Engineer: The target is an RsiV family protein from Eubacteriales.
Target sequence (possibly one domain of the protein): QLNLPIFFKDSRYIRAISDNIKEQMRNQIKKDDTKSYFIDQDKDSPVKDFESINKYQDFYFNKNGNLVISFDEYEVAPGYMGAVEFVIPNKVIKRLR
Starting binder, a minibinder of 87 residues: SEEELERVQDALWDASQELAEAIGRDAAGSDVPIALRISFDEDEDEPEVEVRPPPSPAIRGYVERQVEYILSLLRQIRDFKRARRAQ

This is the structural model for those sequences.
């Protein structure tokens, strides 16, 4: 089981990374309106908005040395989006160190 | 101490980034995005470190040493967390 908190002294990373991911999601939708994520949904939506990653969030480091957060199909987006990943900019991480 | 844990966590991050970058440079022609995956659970006996792709002979020794270093840092973090939980 993966454990993202091993890199961070406290839980501030949860909000910092989650906010960055939501910003990336909004930018993707703005550029391509066929994309959909469970964010900013109408109040009567049957599916709960993505709010935050958790301490067991799936992740890896890519070949550029950046943290990548992975989500399974259906976790943060409808099934047609498949599994999705987000590269976290180092500037987000630097503020947490 | 808490200060020592923070130093180990910073070292772990830096070592992980540096290793992932080195693997990326070694496999520059590959489209594979994953360079380094860490499996850690403080309730498990041993953490695991996976690198992708397998390093070329040119960096194999370096990669082996860095993986062992990262594992040592992960074990220190595990031991710290277990000790805190026991108190």
């Amino acid at each position: 089981q993966l454990n993202l908190p091993i890199f961070f002294k406290d839980s501030r990373y949860i909000r910092a990374i989650s906010d960055n991911i939501k910003e990336q999601m909004r930018n993707q939708i703005k550029k391509d309106d066929t994309k959909s994520y469970f964010i900013d949904q109408d109040k009567d939506s049957p599916v709960k908005d993505f709010e935050s990653i958790n301490k067991y969030q799936d992740f890896y480091f890519n070949k550029n040395g950046n943290l990548v957060i992975s989500f399974d199909e259906y976790e943060v987006a409808p099934g047609y989006m498949g599994a999705v990943e987000f590269v976290i900019p180092n500037k987000v991480i630097k503020r947490l160190r | 101490s808490e200060e020592e844990l923070e130093r180990v966590q910073d070292a772990l991050w830096d070592a992980s980034q540096e290793l992932a970058e080195a693997i990326g440079r070694d496999a520059a022609g590959s489209d594979v995005p994953i360079a380094l995956r860490i499996s850690f659970d403080e309730d498990e006996d041993e953490p695991e470190v996976e690198v992708r792709p397998p390093p070329s002979p040119a960096i194999r020794g370096y990669v082996e040493r860095q993986v062992e270093y990262i594992l040592s840092l992960l074990r220190q973090i595990r031991d710290f967390k277990r000790a805190r939980r026991a108190q």
The structures here, and every call on whether binding rises, falls or holds, come from computation, not measurement. Suppose the first candidate were built, with p.Gln9Tyr and p.Ser16Asn in helix 1, p.Leu36Phe in strand 1 and p.Phe40Gln in the loop after it. Would it beat the parent, here the starting design?

Analyst: Probably not; it is predicted to fall short, so the parent stays. Tyr9 keeps a side-chain hydrogen bond to the backbone of the target's Phe8 but loses the one to Ile6. Asn16 still packs on target Phe61. Phe36 gives up its backbone pairing with Phe61, and Gln40 nearly loses touch with target Asn3 and Ile6. Polar Gln40 is probably a poor stand-in for Phe beside Ile6, though the four effects can't be separated.

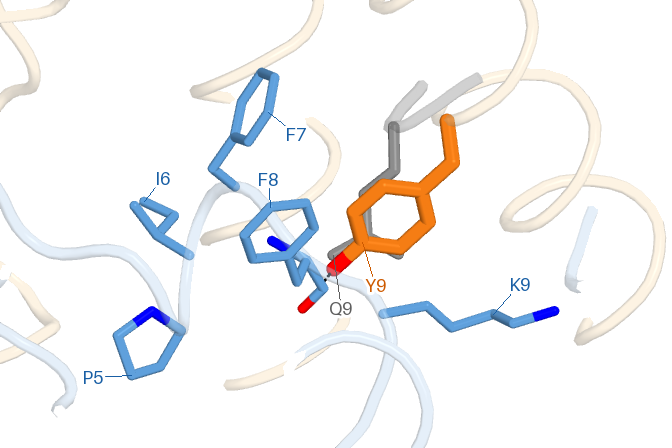
p.Gln9Tyr beside target residues Pro5 to Lys9, with the old side chain in gray, the new one in orange and the target in blue. Throughout, dashed lines are the polar contacts of just the one model drawn; the text goes by what most predictions agree on, which may be fewer bonds.

Engineer: Next, p.Trp13Phe and p.Glu21Arg, both in helix 1. A gain or a loss for binding?

Analyst: Seemingly a gain, by prediction, so both edits carry forward into a new parent. Phe13 still packs on target Phe7, Phe61 and Ile93, but no longer on Leu67 or Arg97. Glu21 made only slight contact; Arg21 packs on target Asn64, and its side chain hydrogen-bonds to that residue's backbone. That new contact may help, but the share due to each edit is unknown.

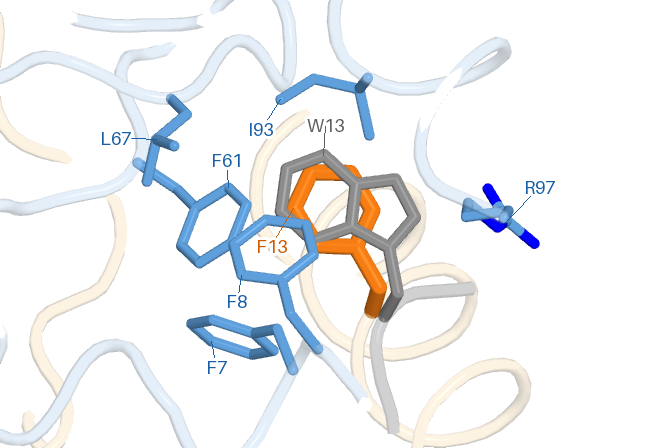
p.Trp13Phe near target residues Phe7, Phe8, Phe61, Leu67, Ile93 and Arg97.

Engineer: On that parent, what would you expect from p.Gln9Ser and p.Asp14Glu in helix 1, p.Asp31Arg in the following loop and p.Ala35Leu in strand 1?

Analyst: They would probably weaken binding, so the parent is unchanged. Ser9 trades a hydrogen bond to the backbone of target Phe8 for one to Ile6. Glu14 loses Asp14's salt bridge with target Arg97. Arg31 has no steady contact, and Asp31 had little. Leu35 packs on target Tyr60 but loses the backbone pairing with Phe61. Glu carries the same charge as Asp, so its extra length may be what costs the salt bridge.

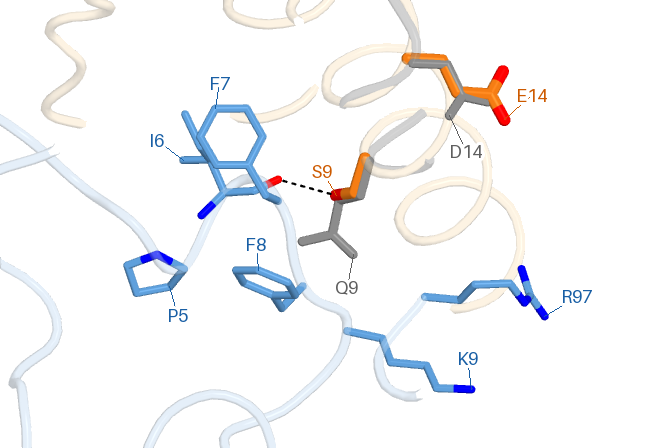
p.Gln9Ser and p.Asp14Glu, with target residues Pro5 to Lys9 and Arg97.

Engineer: How would you describe the impact of p.Leu5Phe and p.Phe13Leu in helix 1, p.Ile34Pro in the loop before strand 1 and p.Arg52Thr in strand 2?

Analyst: Positive, most likely, and all four edits join the parent. Leu13 holds target Phe7, Phe61 and Ile93, and adds packing on Arg97. Pro34 packs on target Lys63, where Ile34 packed on Tyr60. Positions 5 and 52 have no steady target contact before or after. Leu13 may suit the site because it is smaller yet still greasy, but nothing isolates it from the other three.

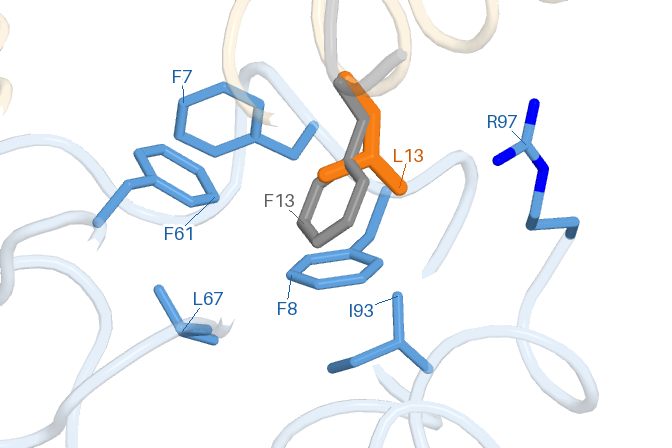
p.Phe13Leu near target residues Phe7, Phe8, Phe61, Leu67, Ile93 and Arg97.

Engineer: With those in place, is binding impaired by p.Gln9Met in helix 1 plus p.Leu36Lys in strand 1?

Analyst: Yes, badly impaired, according to the predictions; the parent holds. In the parent, the Gln9 side chain hydrogen-bonds to the backbones of target Ile6 and Phe8, while Leu36 packs on Phe61 and pairs with it backbone to backbone. The model can't place the variant reliably, so its new contacts can't be read. Met cannot make Gln's hydrogen bonds, which may be part of the trouble.

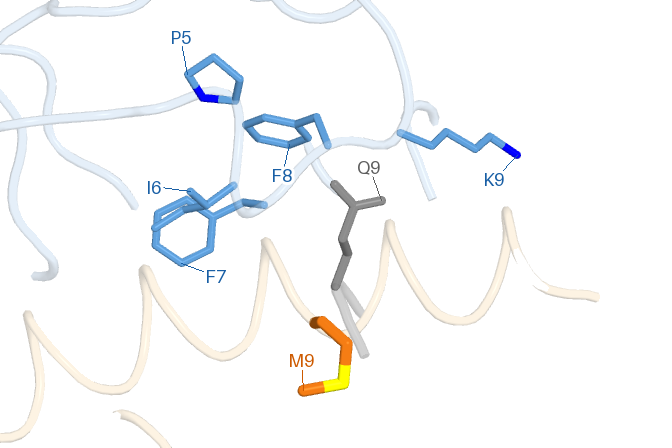
p.Gln9Met laid onto the earlier design's pose, near target residues Pro5 to Lys9.

Engineer: Suppose a candidate carried p.Leu13Glu in helix 1 and p.Asp41Glu in the loop after strand 1. Would it beat the parent?

Analyst: Probably not; it is expected to fall far short, and the parent remains. Glu13 forms a salt bridge with target Arg97 but abandons Phe7, Phe61 and Ile93. Glu41 loses a faint touch on target Gln1. A charged side chain is likely a poor match for that greasy trio, and the salt bridge doesn't seem to make up for it.

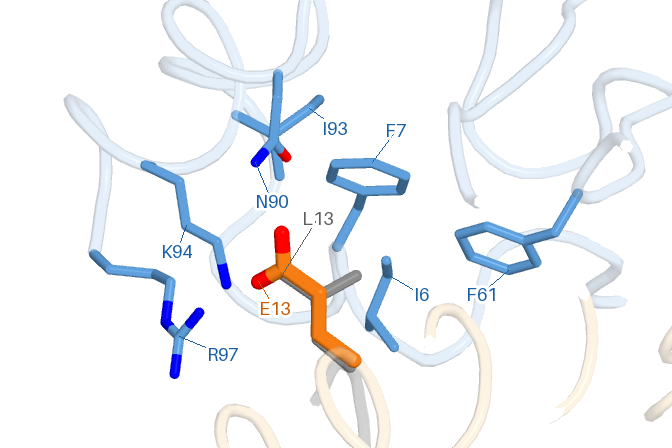
p.Leu13Glu near target residues Ile6, Phe7, Phe61, Asn90, Ile93, Lys94 and Arg97.

Engineer: And p.Asp10Ser and p.Gln17Arg in helix 1, p.Ala35Val in strand 1 and p.Leu74Asn in helix 2: gain or loss?

Analyst: Seemingly a loss, and a large one by prediction, so the parent stands. Yet the edited positions look little disturbed. Arg17 keeps Gln17's contacts with target Phe61, Gly65 and Asn90, Val35 still packs on Tyr60, Asn74 still grazes Ile6, and Ser10 gains a hydrogen bond from its own backbone to Arg97. Elsewhere, Leu13 loses Ile93 and Ile38 loses Phe7. The contacts don't fully explain so big a drop.

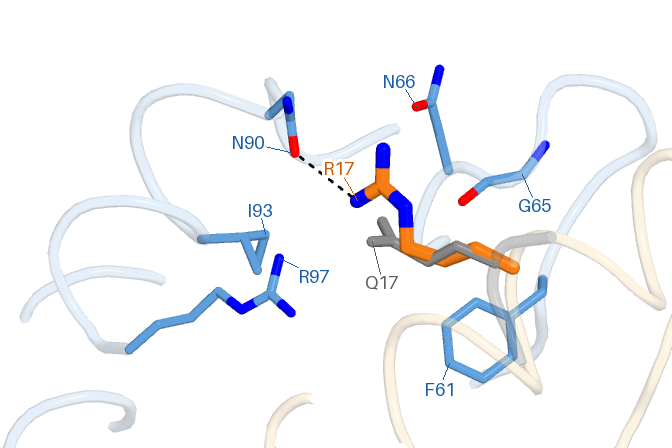
p.Gln17Arg near target residues Phe61, Gly65, Asn66, Asn90, Ile93 and Arg97.

Engineer: What would p.Gln9Met do to binding alongside p.Phe40Tyr and p.Asp41Trp in the loop and p.Leu74Phe in helix 2?

Analyst: Probably weaken it, so the parent is kept. Met9 packs on target Phe7, Phe8 and Lys9 but loses both of Gln9's hydrogen bonds. Tyr40 keeps Asn3 while losing Ile6 and the backbone pairing with Gln1. Trp41 now packs on Gln1, and Phe74 on Ile6. The added packing apparently doesn't repay the lost hydrogen bonding.

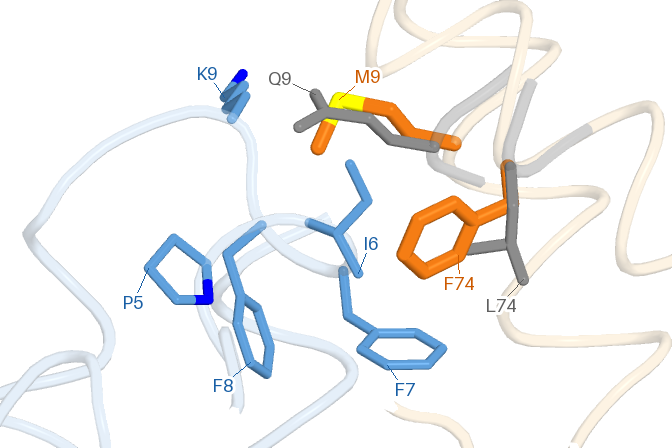
p.Gln9Met and p.Leu74Phe, with target residues Pro5 to Lys9.

Engineer: How would p.Gln9Leu in helix 1 with p.Ala35Lys in strand 1 affect binding?

Analyst: Negatively, most likely, and strongly; no change of parent. Leu9 packs on target Lys9 alone, and the hydrogen bonds to the backbones of Ile6 and Phe8 are gone. Lys35 still packs on target Tyr60. Leu has no polar group with which to replace those bonds, a plausible cause, though Lys35 may share the blame.

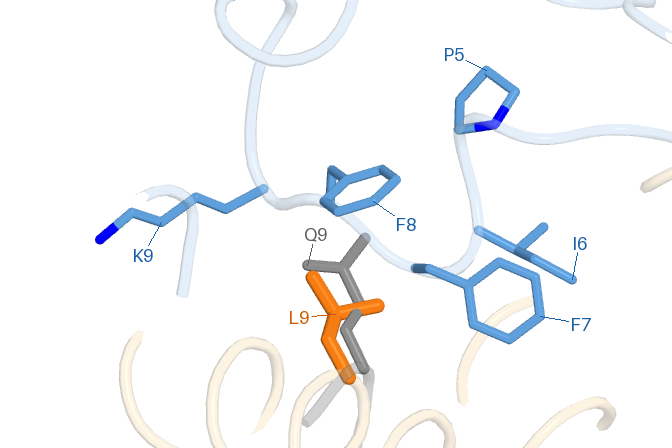
p.Gln9Leu beside target residues Pro5 to Lys9.

Engineer: Is binding impaired by p.Asp14Ala in helix 1 with p.Asp41Glu in the loop?

Analyst: Yes, impaired, by prediction, and the parent survives. Ala14 has no steady target contact, where Asp14 made a salt bridge with Arg97. Glu41 packs on target Gln1, which Asp41 only grazed. Losing the negative charge opposite Arg97 is the likelier cause, though the pair was not split.

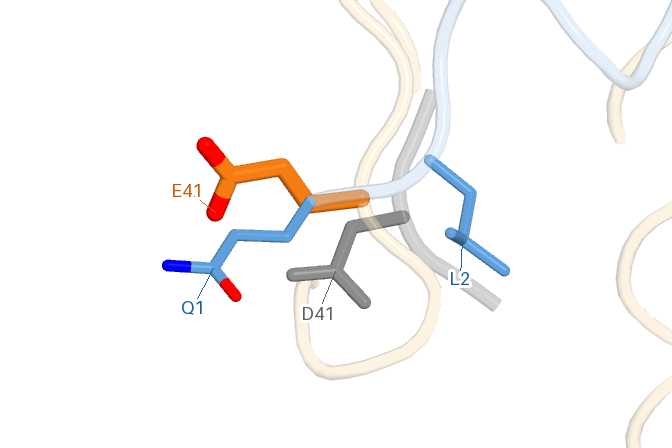
p.Asp41Glu near target residues Gln1 and Leu2.

Engineer: If p.Glu6Gln and p.Arg21Tyr, both in helix 1, were built in, would the candidate beat the parent?

Analyst: Probably not; the two are predicted to be about even, and the parent is retained. Gln6 still packs on target Lys9, and Tyr21 still packs on Asn64. Leu13 loses its packing on Arg97, while Gln9 gains some on Phe7. Packing on Asn64 evidently doesn't need Arg's charge.

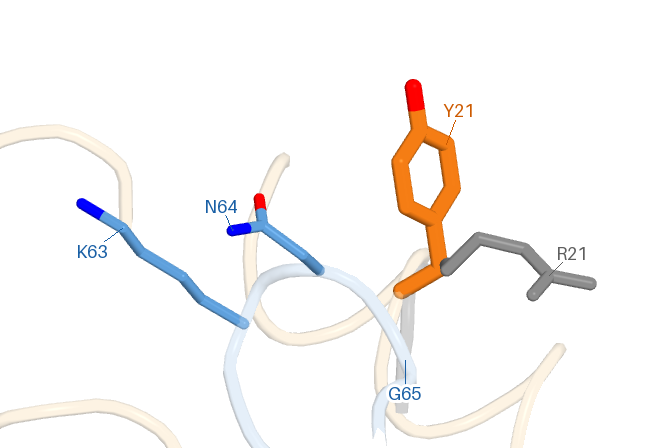
p.Arg21Tyr near target residues Lys63, Asn64 and Gly65.

Engineer: Then p.Gln9Val and p.Asp10Gln in helix 1, p.Arg37Ser in strand 1 and p.Asp41Trp in the loop. Gain or loss?

Analyst: Seemingly a loss, again a large one in the model, so the parent remains in place. Val9 packs on target Phe7 but drops the hydrogen bonds to Ile6 and Phe8. Gln10 gains a hydrogen bond to Arg97, and Trp41 packs on Gln1 and Asn3. Ser37 hardly reaches Tyr60, which Arg37 packed against. Val9's lack of a polar group may matter most, but four edits came together.

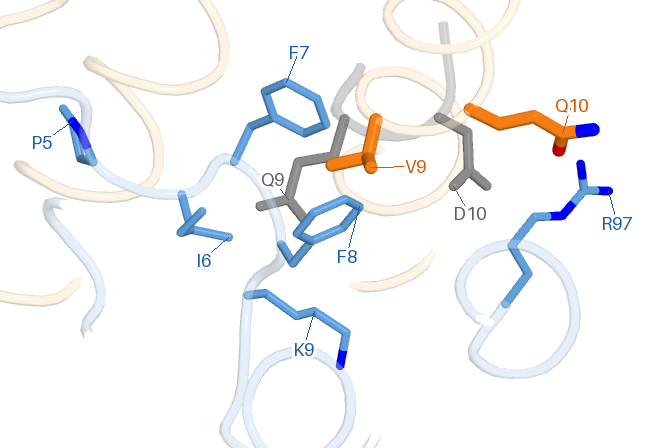
p.Gln9Val and p.Asp10Gln, with target residues Pro5 to Lys9 and Arg97.

Engineer: What would you expect of p.Leu13Tyr, p.Asp14Trp and p.Ser16Val in helix 1 with p.Arg37Leu in strand 1?

Analyst: They would probably weaken binding a great deal, and the parent goes on unaltered. Tyr13 touches the same target residues as Leu13, Val16 still packs on Phe61, and Leu37 still packs on Tyr60. Trp14, however, loses the salt bridge with Arg97, and Gln17 and Leu36 both lose packing on Phe61. An uncharged Trp can't replace Asp opposite Arg97, which may explain part of the fall.

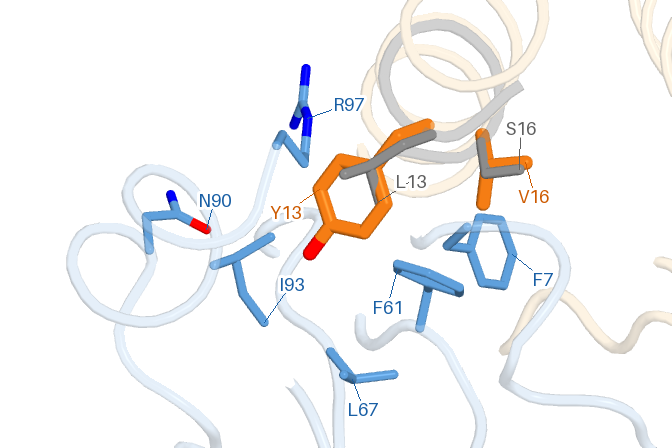
p.Leu13Tyr and p.Ser16Val near target residues Phe7, Phe61, Leu67, Asn90, Ile93 and Arg97.

Engineer: How would you judge p.Ser16Leu in helix 1 with p.Arg37Phe in strand 1?

Analyst: Negative, most likely, by a wide margin; the parent stays put. Leu16 packs on target Phe7 as well as Phe61, and Phe37 keeps to Tyr60. But Leu13 loses Ile93, and Leu36 loses its packing on Phe61. The bulkier side chains may be displacing their neighbors.

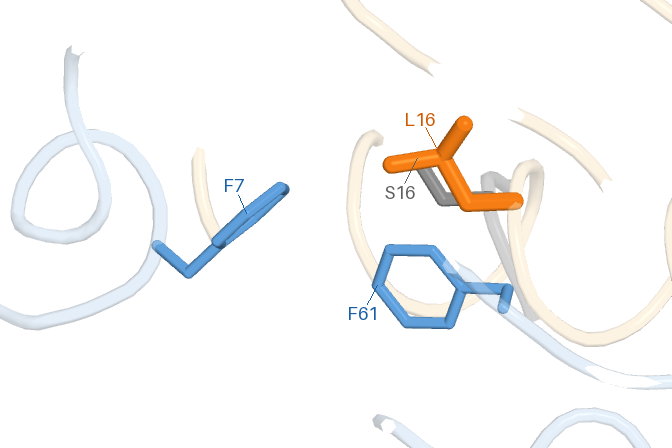
p.Ser16Leu near target residues Phe7 and Phe61.

Engineer: Is binding impaired by p.Gln9Glu and p.Gln17Asn in helix 1, p.Pro34Trp in the loop and p.Leu74Phe in helix 2?

Analyst: Yes, severely, on the predictions, and the parent is untouched. Gln9 and Gln17 supply side-chain hydrogen bonds to target Ile6, Phe8, Gly65 and Asn90, Pro34 packs on Lys63, and Leu74 only skims Ile6. The variant's placement is too uncertain to say what replaces them. Asn17, being shorter, may not reach as Gln17 does.

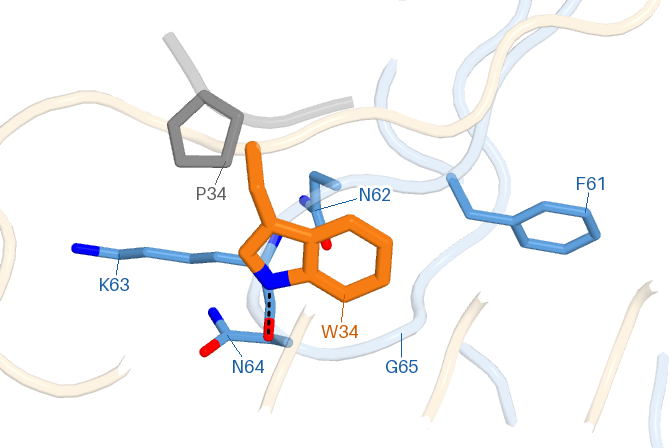
p.Pro34Trp near target residues Phe61 to Gly65.

Engineer: Would a candidate with p.Arg21Ile in helix 1 and p.Glu44Ala in a loop beat the parent?

Analyst: Probably not; they should come out level, so the parent is kept. Ile21 packs on target Asn64 and also on Gly65, while position 44 has no steady contact either way. Position 21 seems to accept a greasy side chain as readily as a charged one.

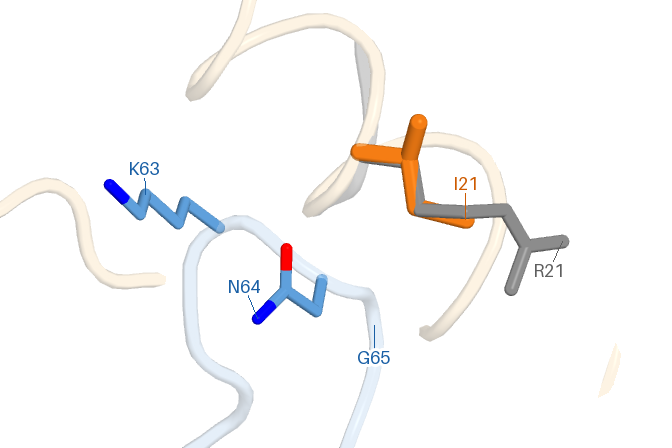
p.Arg21Ile near target residues Lys63, Asn64 and Gly65.

Engineer: Gain or loss for p.Gln17Leu in helix 1, p.Ala35Ile and p.Ser39Asp in strand 1 and p.Phe40Leu in the loop?

Analyst: Seemingly a loss, as modelled, and the parent persists. Leu17 packs on target Phe61 but gives up Gly65 and the hydrogen bonds to Gly65 and Asn90. Ile35 stays on Tyr60, and Asp39 makes only slight contacts. Leu40 keeps Ile6 but loses the backbone pairing with Gln1. Leu17 can't form Gln's hydrogen bonds, a likely contributor.

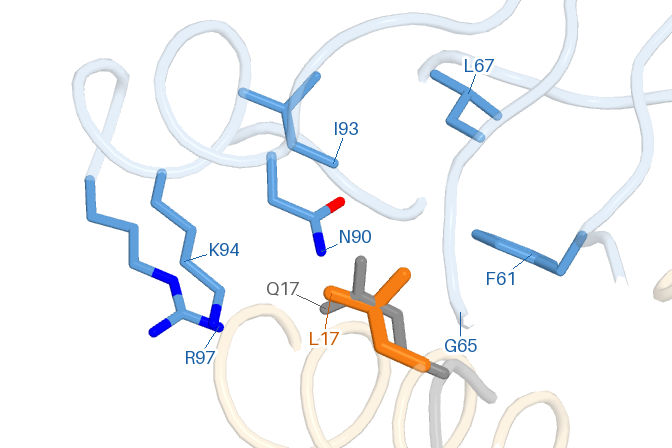
p.Gln17Leu near target residues Phe61, Gly65, Leu67, Asn90, Ile93, Lys94 and Arg97.

Engineer: What might p.Glu6Pro, p.Gln17Asn and p.Arg21Trp in helix 1 do together with p.Asp41Val in the loop?

Analyst: Probably weaken binding greatly, leaving the parent as it was. The parent's Glu6 packs on target Lys9, Gln17 holds Phe61, Gly65 and Asn90, Arg21 packs on Asn64, and Asp41 barely meets Gln1. The variant's pose is unreliable, so no new contacts can be claimed. Proline tends to disrupt helices, which makes Pro6 one suspect.

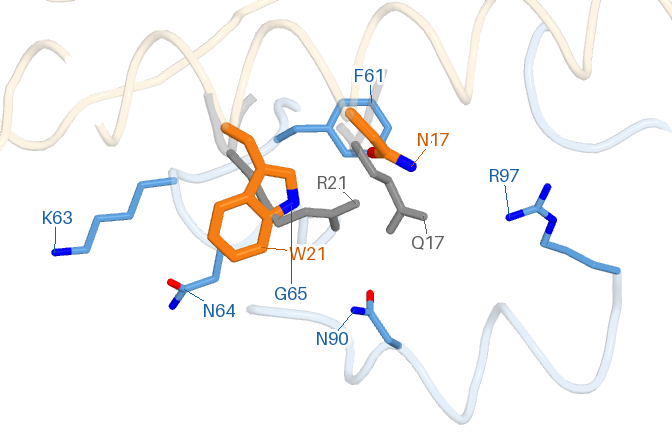
p.Gln17Asn and p.Arg21Trp near target residues Phe61, Lys63, Asn64, Gly65, Asn90 and Arg97.

Engineer: And the impact of p.Arg25Glu in helix 1, p.Val32Ile in the loop, and p.Leu36Val and p.Ser39Ile in strand 1?

Analyst: Negligible, most likely, so the parent is still the one to keep. Val36 retains the backbone pairing with target Phe61 but loses Leu36's packing on it. Positions 25 and 32 have no steady contact before or after, and Ile39 only brushes Gln1, as Ser39 did. The surviving backbone pairing may be why so little changes.

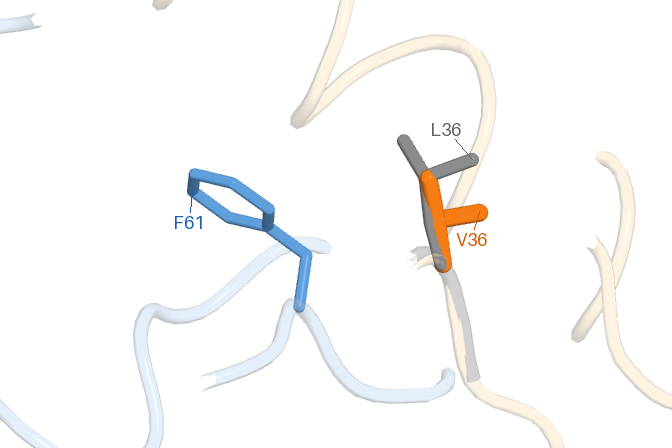
p.Leu36Val near target residue Phe61.

Engineer: Which design is the overall best, then?

Analyst: The parent set by the fourth candidate, predicted to bind far better than the start. Relative to the start it carries p.Leu5Phe, p.Trp13Leu, p.Glu21Arg, p.Ile34Pro and p.Arg52Thr.
Final sequence: SEEEFERVQDALLDASQELARAIGRDAAGSDVPPALRISFDEDEDEPEVEVTPPPSPAIRGYVERQVEYILSLLRQIRDFKRARRAQ

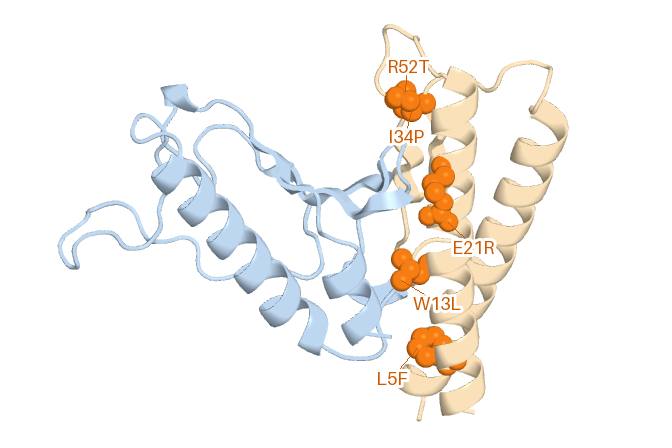
The whole final complex, with the target in pale blue, the binder in pale orange and the side chains that differ from the start as orange spheres.

Engineer: So what does this target want from a binder?

Analyst: The predictions favor a greasy, uncharged side chain at position 13, facing target Phe7, Phe61 and Ile93. Leu is in the best design, Glu fares far worse, and Tyr does too despite similar contacts, though always with other edits present. Positions 9 and 17 favor Gln, whose side chain hydrogen-bonds to the backbones of Ile6 and Phe8, and to Gly65 and Asn90. Every replacement tried at either comes with a predicted loss, even Arg17, which keeps the contacts.

Position 14 favors Asp, paired with target Arg97; Glu, Ala and Trp all lose that salt bridge. Small Ser16 beside Phe61 is safer than Asn, Val or Leu, and Phe40 than Gln, Tyr or Leu, but those edits never came alone. Strand 1 should keep its backbone pairing with Phe61 at position 36, where Leu or Val seems acceptable and Lys or Phe risky. Position 21 is forgiving: Arg, Tyr and Ile come out about even. Above all, avoid putting charge into the greasy patch, or trading Gln's hydrogen bonds for extra packing.